The target was the copper chaperone CopZ from Bacteroidota.

Target sequence: MYADTKQILIFKTNIRTPKDHHAVKNSLDTHQQISQWNIDMQDVDCVLRIESYQVKTHEIIALINSQGYQCSELE

Starting antibody Fv, with the heavy (HC) and light (LC) chains each numbered sequentially: VH: EVQLVQSGAEVKKPGESLKISCKGSGYNLKGIRMGWVRQMPGKGLEWMGIIDLFRGRTRYSPSFQGQVTISADKSITTAYLQWSSLKASDTAMYYCAREDWTSFGRNLYLWGQGTLVTVSS VL: DIVMTQTPLSSPVTLGQPASISCRSSQSLLNYDGKNRLSWLQQRPGQPPRLLIYEASNRLSGVPDRFSGSGAGTDFTLKISRVEAEDVGVYYCMQTVQYPRTFGGGTKVEIK

In silico complex, binder last:
Amino acid sequence: MYADTKQILIFKTNIRTPKDHHAVKNSLDTHQQISQWNIDMQDVDCVLRIESYQVKTHEIIALINSQGYQCSELE
Amino acid sequence: EVQLVQSGAEVKKPGESLKISCKGSGYNLKGIRMGWVRQMPGKGLEWMGIIDLFRGRTRYSPSFQGQVTISADKSITTAYLQWSSLKASDTAMYYCAREDWTSFGRNLYLWGQGTLVTVSS
Amino acid sequence: DIVMTQTPLSSPVTLGQPASISCRSSQSLLNYDGKNRLSWLQQRPGQPPRLLIYEASNRLSGVPDRFSGSGAGTDFTLKISRVEAEDVGVYYCMQTVQYPRTFGGGTKVEIK
Repeated sequence: MYADTKQILIFKTNIRTPKDHHAVKNSLDTHQQISQWNIDMQDVDCVLRIESYQVKTHEIIALINSQGYQCSELE
Repeated sequence: EVQLVQSGAEVKKPGESLKISCKGSGYNLKGIRMGWVRQMPGKGLEWMGIIDLFRGRTRYSPSFQGQVTISADKSITTAYLQWSSLKASDTAMYYCAREDWTSFGRNLYLWGQGTLVTVSS
Repeated sequence: DIVMTQTPLSSPVTLGQPASISCRSSQSLLNYDGKNRLSWLQQRPGQPPRLLIYEASNRLSGVPDRFSGSGAGTDFTLKISRVEAEDVGVYYCMQTVQYPRTFGGGTKVEIK
């Protein structure tokens, strides 16, 4: 386990456009345990990347789903 | 410590195949994309394409789509650039460079030393 | 594809004098997050490129403060306030707002 290293979590989403990005931005920006995030909307999987020390994948999935978007963990 | 180390210079004849490598270090493959950049003698930089090391997903510049193959072996944090049949016009310096997943703003911040490929009869 | 146009092609300068390099893009590099996705690279003779400036104006750690970037949208400038011998090389702008990434044609800075 890397005690001082942030984890990176990656997810497939349907966050495909700048409008979609805007819709999730506030929820991701204000989450106290998310250090950084981005969405590669040019990727066919619209990959959401989360940098965090301790956020769980199910928390991110629930957060994104609550905004009306699909989200599943990429392995 | 993060470093990109490329395979050594190559002298080839037209029609031969070639695979060159770029070995990185780092523990979190989910944040690593490795790009390839060509520089023909006396010319500028050309972005060729990129690979997501964790997922193996590639993206090519239209100019290079179908001309080269980008691949990776994530178990050794290594990206590859490959030609099935070299042409004299492939003579160039080839650089690998790492993209920062956290922002498009710091893309290509870490570069390999380059691999000189010379193709001549 | 976003076309990046640099001027001048060559910038011979007297040691200790300033240099100014222009980069223009065929479309705005302003991302929806308010950041201009424009980088400046330096390539010294015989060396790989290195990143100097990202997001138009942010110097990478270890880059001397005589290098400065400015601009927004489609027009950007790299300035070297006092050119030193180690600054000889070719400078490239690069957009990172979208794939494919694209470079300017380069500007050669040399001591005259």

All structures and binding effects described here came from prediction rather than measurement.

## Round 1: CDRs H1 and H3

Given HC Y27V and T102M, predicted binding rose. HC T102 had packed only against target Q36, whereas methionine also reached I8, R49 and E51 and made a backbone hydrogen bond to Q36. That broader coverage may have outweighed losing the hydrogen bond and packing between HC Y27 and target T5. Both mutations entered the baseline.

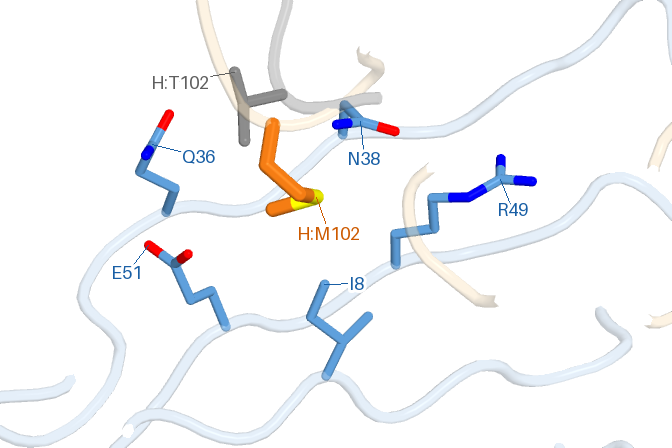
HC T102M beside target I8, Q36, R49 and E51, with the old side chain gray, the new one orange and the target residues blue. Throughout, dashed lines are the polar contacts of just the one model drawn; the description keeps to bonds found in a majority of the models.

## Round 2: CDRs H1 and L3

HC N28M and K30A with LC Y99I were likely a major setback. In the baseline, HC N28 had packed against target I8, and HC K30 against target I8 and I10, a reach that alanine lacks. The variant could not be placed reliably on the target, so the cause remained uncertain.

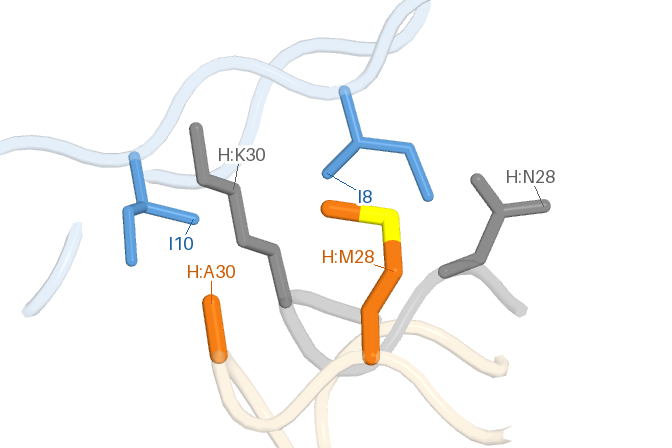
HC K30A and N28M with target I8 and I10.

## Round 3: CDRs H2, L1 and L3

For HC R55K and R59Q with LC Y32P and Y99I, the computed verdict was strongly destabilizing. No dependable binding geometry emerged. The mutations put several contacts at risk, including the salt bridges from HC R55 to target D43 and D45, the hydrogen bond from HC R59 to target Q42, and the packing of LC Y32 against target P18, H21 and M41.

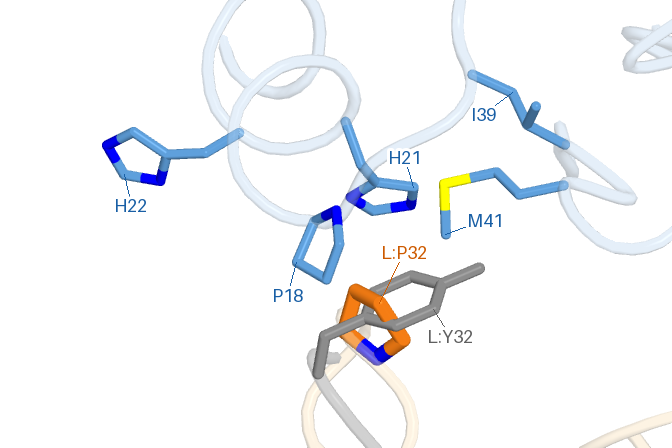
LC Y32P with target P18, H21, I39 and M41.

## Round 4: CDRs H1, H2 and H3

HC N28S, G31L, D52T and W101F disfavored binding in the model. The binder shifted, with HC L31 meeting target I10 and V47 while HC F101 kept the tryptophan's packing partners. HC S28 lost contact with target I8, and neutral HC T52 could not replace the salt bridge to target R49. Either loss may have offset the added packing.

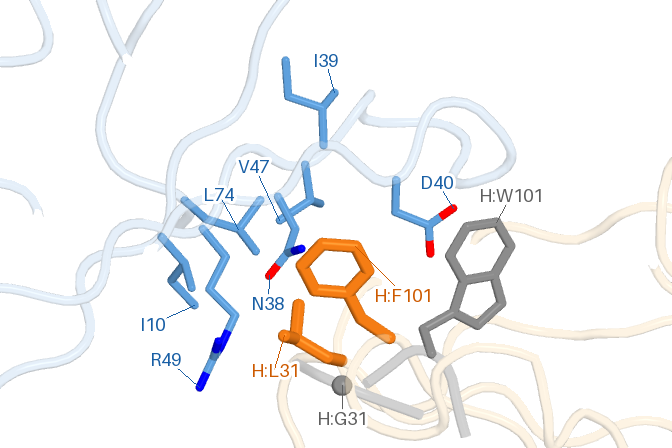
HC W101F and G31L near target I10, N38, V47 and R49, with the old binder superimposed on the new pose.

## Round 5: CDR H3

Predicted binding with HC W101F, M102A and F104G held about level. Alanine gave up the methionine's packing, but HC F101 spread over target I8, Q36 and E51, as well as W37, N38, R49 and I50. The ring apparently compensated for its shortened neighbor. The baseline was unchanged.

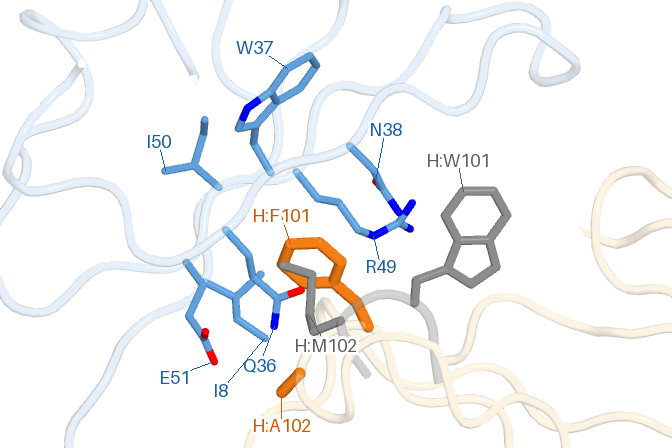
HC W101F and M102A with target I8, Q36, N38, R49 and E51.

## Round 6: CDRs H2 and H3

Given HC D52W, F54S and M102H, predicted binding dropped sharply. The set removed the acid paired with target R49 and the ring lying against target I10 and E75, and exchanged flexible methionine for a polar ring. Without a trustworthy model of the complex, the new contacts were unknown.

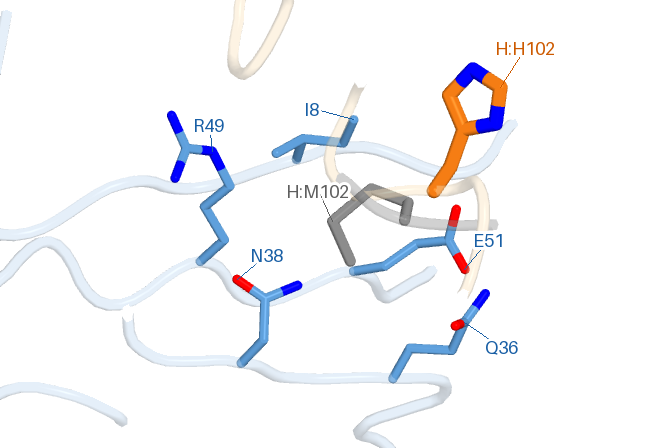
HC M102H, overlaid on the baseline pose, with target I8, Q36, R49 and E51.

## Round 7: CDRs H2 and H3

HC D52I, R57S and S103V were likely a large step backward. The binder's placement was uncertain, but neutral side chains could not preserve the salt bridges from HC D52 to target R49 and from HC R57 to target D45. Lost charge pairing was therefore a plausible cause.

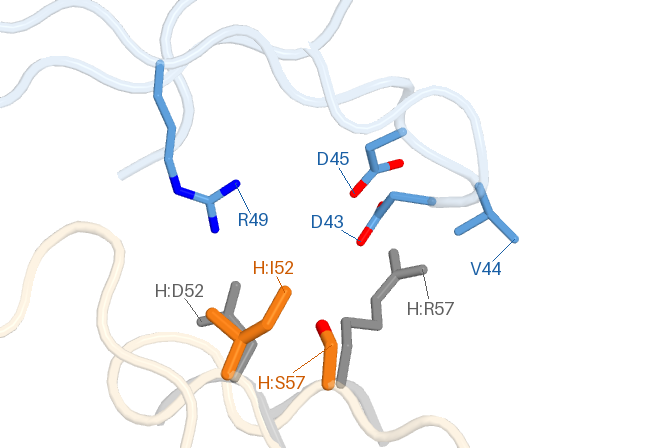
HC D52I and R57S, overlaid on the baseline pose, with target D43, V44, D45 and R49.

## Round 8: CDRs H2, H3 and L3

HC F54R, R59W and M102Q with LC Y99F were computed to be strongly destabilizing for binding. Hydrophobic packing residues at HC 54 and 102 became charged or polar, and the arginine that had hydrogen-bonded to the backbone of target Q42 became a bulky aromatic. No reliable complex was obtained to show what mattered most.

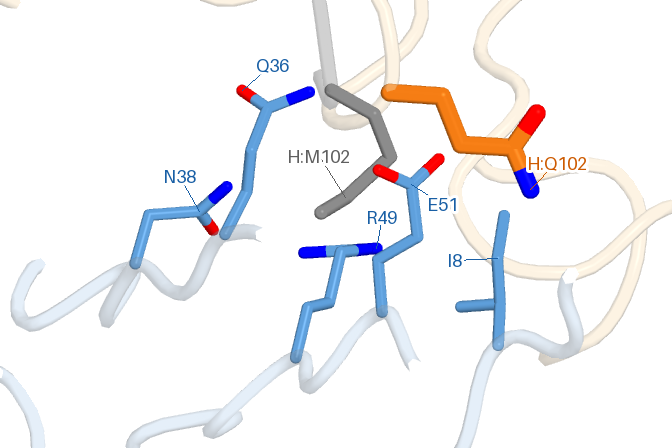
HC M102Q, overlaid on the baseline pose, with target I8, Q36, R49 and E51.

## Round 9: CDRs H1, H3 and L1

HC G31F and W101R with LC Y32R heavily disfavored modelled binding. Arginines replaced the rings that had rested against target N38, D40 and R49 and against target P18, H21 and M41. Lost aromatic packing and added positive charge near target R49 may both have hurt, although the bound arrangement was unresolved.

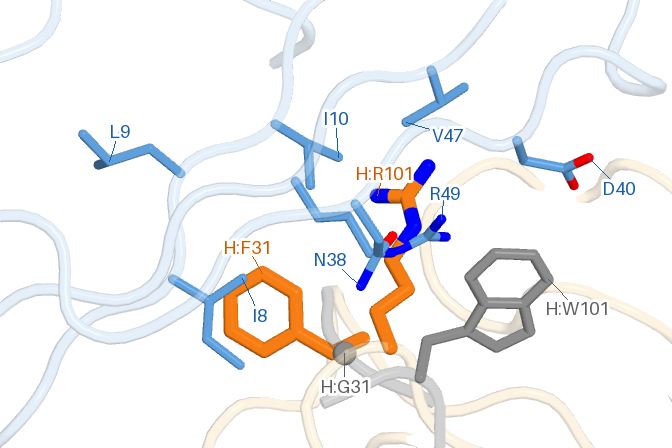
HC W101R and G31F, overlaid on the baseline pose, with target I8, I10, N38, D40 and R49.

## Round 10: CDR H3

Predicted binding with HC W101G and M102A worsened greatly. HC G101 kept the backbone hydrogen bond to target N38 but lost the ring's packing. HC A102 touched target Q36, W37 and E51, no longer I8 or R49. The same alanine had been tolerated beside phenylalanine in round 5, suggesting that this loop needed at least one large hydrophobic side chain at these positions.

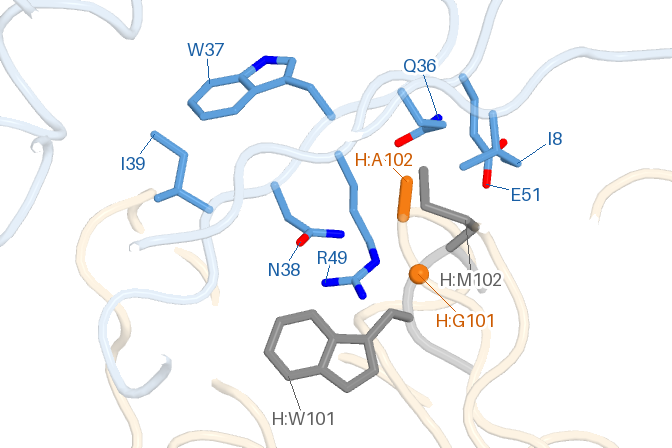
HC M102A and W101G with target I8, Q36, W37, N38, R49 and E51.

## Round 11: CDRs H1 and H3

Given HC N28D, G31Y, M102S and N107S, expected binding fell steeply. HC Y31 packed against target I8 as HC D28 let go of it, and HC 107 stayed off the target. HC S102 only grazed target Q36 and E51, so the missing methionine packing probably contributed. HC K30 also lost contact with target I10, and HC F54 with target E75.

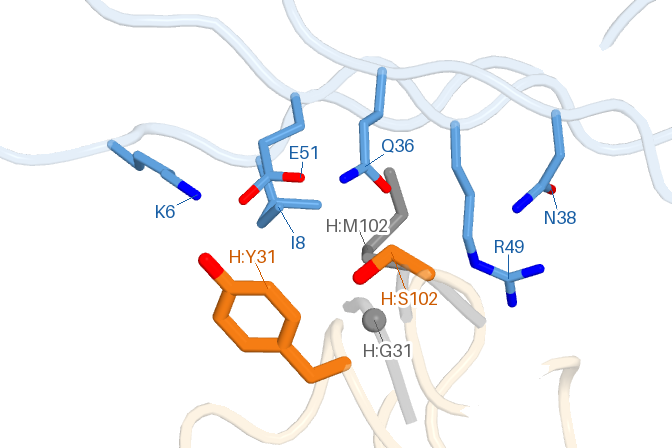
HC M102S and G31Y with target I8, Q36, R49 and E51.

## Round 12: CDRs H2, H3 and L1

HC R55K and S103P with LC Y32H were likely a severe setback. Lysine kept the positive charge that had faced target D43 and D45, but histidine offered target P18, H21 and M41 a smaller ring, and proline may have distorted the loop beside HC M102. The predicted complex was too uncertain to check either idea.

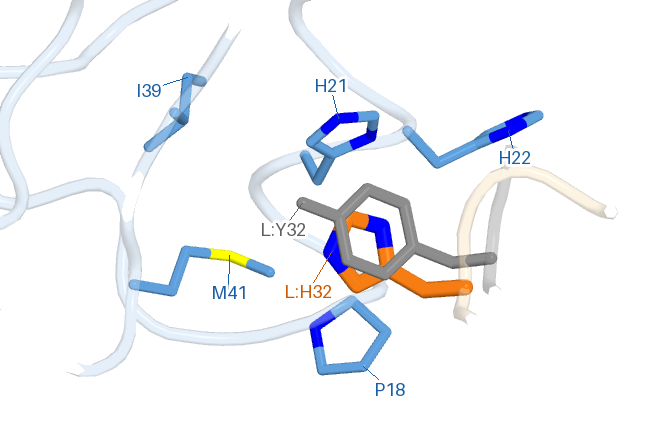
LC Y32H with target P18, H21, I39 and M41.

## Round 13: CDRs H1 and H2

For HC G31Q, F54S and R57K, the predicted effect on binding was destabilizing. HC Q31 gained packing against target I8, but HC S54 only brushed target I10 and no longer reached E75. HC K57 lost the salt bridge to target D45 despite keeping its charge, suggesting that arginine's reach and shape mattered there.

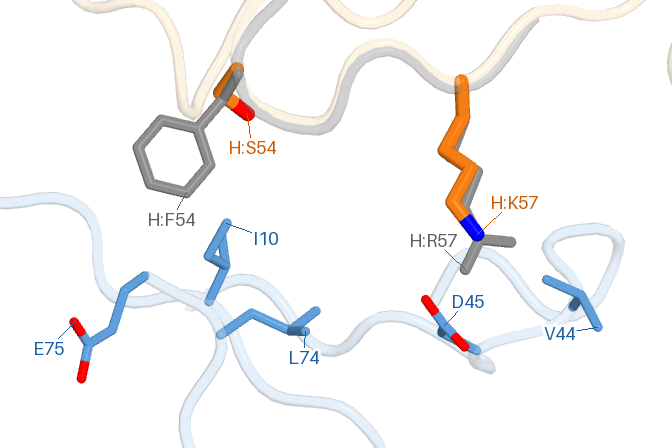
HC F54S and R57K with target I10, V44, D45 and E75.

## Round 14: CDRs H1, H2 and H3

HC G31L, R55T, E99S and W101F favored binding in the model. HC L31 packed against target I8, which glycine had hardly reached, and HC F101 preserved the contacts with target N38, D40 and R49. HC T55 gave up salt bridges to target D43 and D45 but removed a positive charge near target R49, while HC 99 made no steady contact before or after.

Added packing and reduced repulsion at target R49 may have prevailed, even though HC R33 lost its salt bridges and HC D52 now lay near target D40 and D43. HC G31L and W101F had also appeared in round 4, so their value seemed to depend on the accompanying mutations. All four joined the baseline.

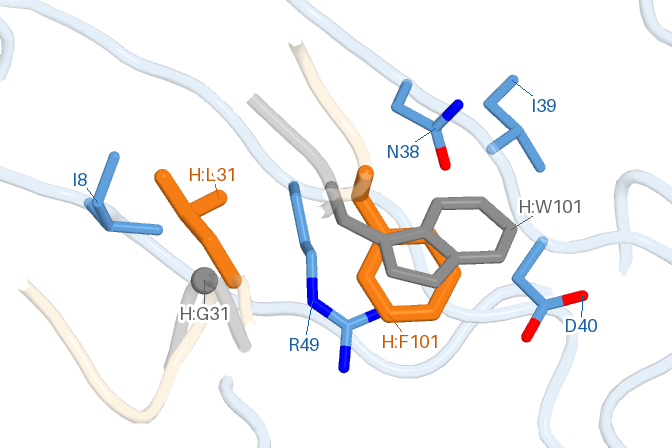
HC W101F and G31L with target I8, N38, D40 and R49.

## Round 15: CDRs H1, H3 and L1

Predicted binding with HC L29V and Y109D plus LC N31D improved. None of these positions made steady contact with the target before or after, so direct contacts did not explain the gain. Elsewhere, HC R33 regained its salt bridge to target D40 and HC F54 its packing against target E75, perhaps through small loop adjustments. All three were carried forward.

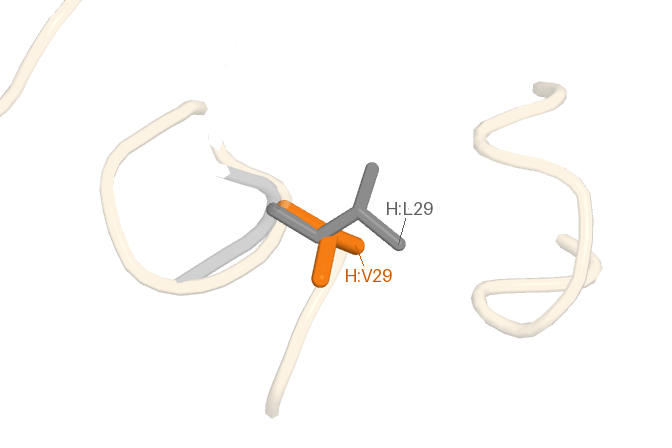
HC L29V, with no target residue near enough to be shown.

## Round 16: CDRs H2 and L1

Given HC R57T and LC Y32T, computed binding dropped. HC T57 still touched and hydrogen-bonded to target D43, but lost the salt bridges to D43 and D45 and the packing against V44. LC T32 retained target P18 but not H21 or M41. Both threonines appeared too short to cover the original surfaces.

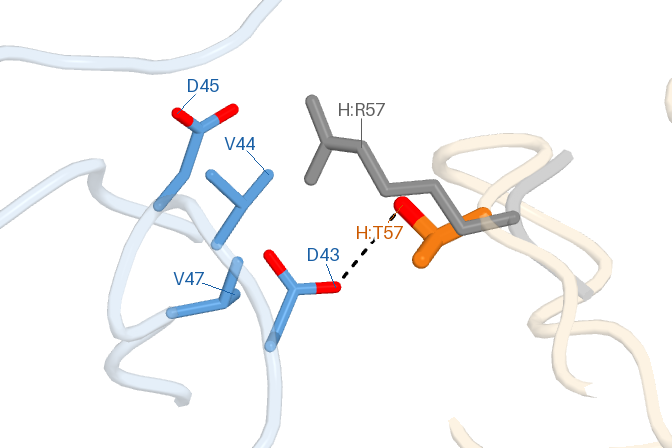
HC R57T with target D43, V44 and D45.

## Round 17: CDRs H2 and H3

HC R59D with M102N was likely a substantial setback. HC D59 lost the hydrogen bond to the backbone of target Q42 and brought negative charge toward an acidic loop. HC N102 made a hydrogen bond to target N38, apparently a poor exchange for methionine's packing across target Q36, W37, N38, R49 and I50.

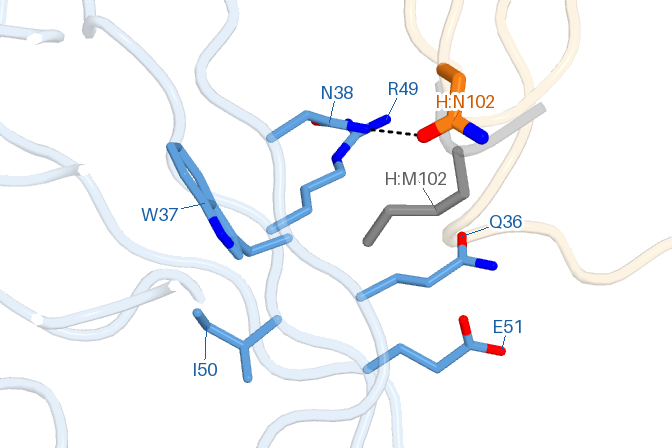
HC M102N with target Q36, W37, N38, R49 and I50.

## Round 18: CDRs H2, L1 and L3

For HC D52Y with LC Y32S, Q98T and R101S, the computed verdict was strongly destabilizing. HC Y52 removed a negative charge near target D40 and D43, but forfeited the salt bridge to R49 and made only glancing contacts. LC S32 kept only target P18. These losses probably mattered more than those at LC 98 and 101, which had merely brushed target Q42.

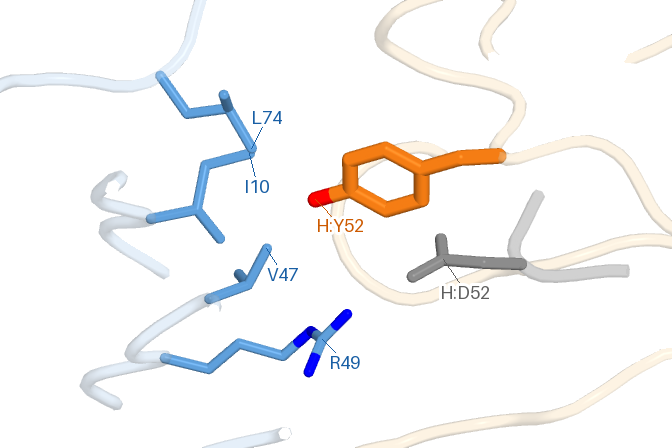
HC D52Y with target I10, V47, R49 and L74.

## The resulting design

The round 15 baseline was the best overall, with a confidently modelled interface and far better predicted binding than the start. It carried HC Y27V, L29V, G31L, R55T, E99S, W101F, T102M and Y109D, together with LC N31D.

Final sequence: VH: EVQLVQSGAEVKKPGESLKISCKGSGVNVKLIRMGWVRQMPGKGLEWMGIIDLFTGRTRYSPSFQGQVTISADKSITTAYLQWSSLKASDTAMYYCARSDFMSFGRNLDLWGQGTLVTVSS VL: DIVMTQTPLSSPVTLGQPASISCRSSQSLLDYDGKNRLSWLQQRPGQPPRLLIYEASNRLSGVPDRFSGSGAGTDFTLKISRVEAEDVGVYYCMQTVQYPRTFGGGTKVEIK

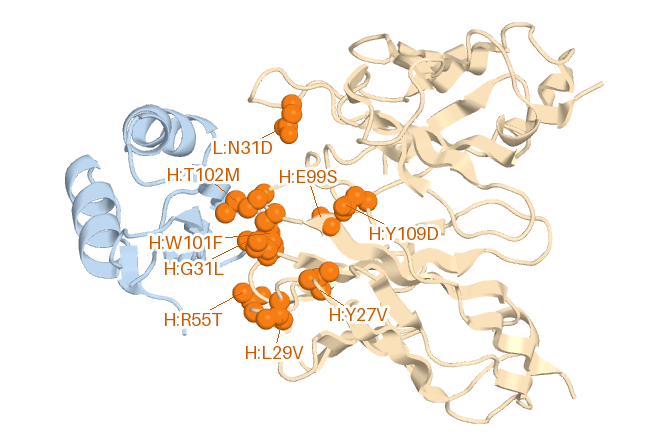
The whole final complex, with the target pale blue, the binder pale orange and side chains that differ from the start as orange spheres.

## What the predictions favored

The predictions favored broad hydrophobic coverage of the target's strands: an aromatic at HC 101 against target N38, D40 and R49, and methionine at HC 102 across target Q36 to N38, R49 and I50. HC K30, L31 and F54 together covered target I8 and I10, while tyrosine at LC 32 spanned target P18, H21 and M41.

Around that packing, they favored matched charges. Aspartate at HC 52 paired with target R49, and arginines at HC 33 and 57 met the acidic loop bearing target D40, D43 and D45. HC R59 and LC Y99 held target Q42, whereas HC R55 was dispensable in at least one combination.

The changes to avoid, by these predictions, were replacing HC D52, F54, R57 or R59 or LC Y32, putting a polar residue at HC 102, and shrinking HC 101 and 102 together to glycine and alanine. Because every round combined mutations, these preferences were inferences rather than isolated effects.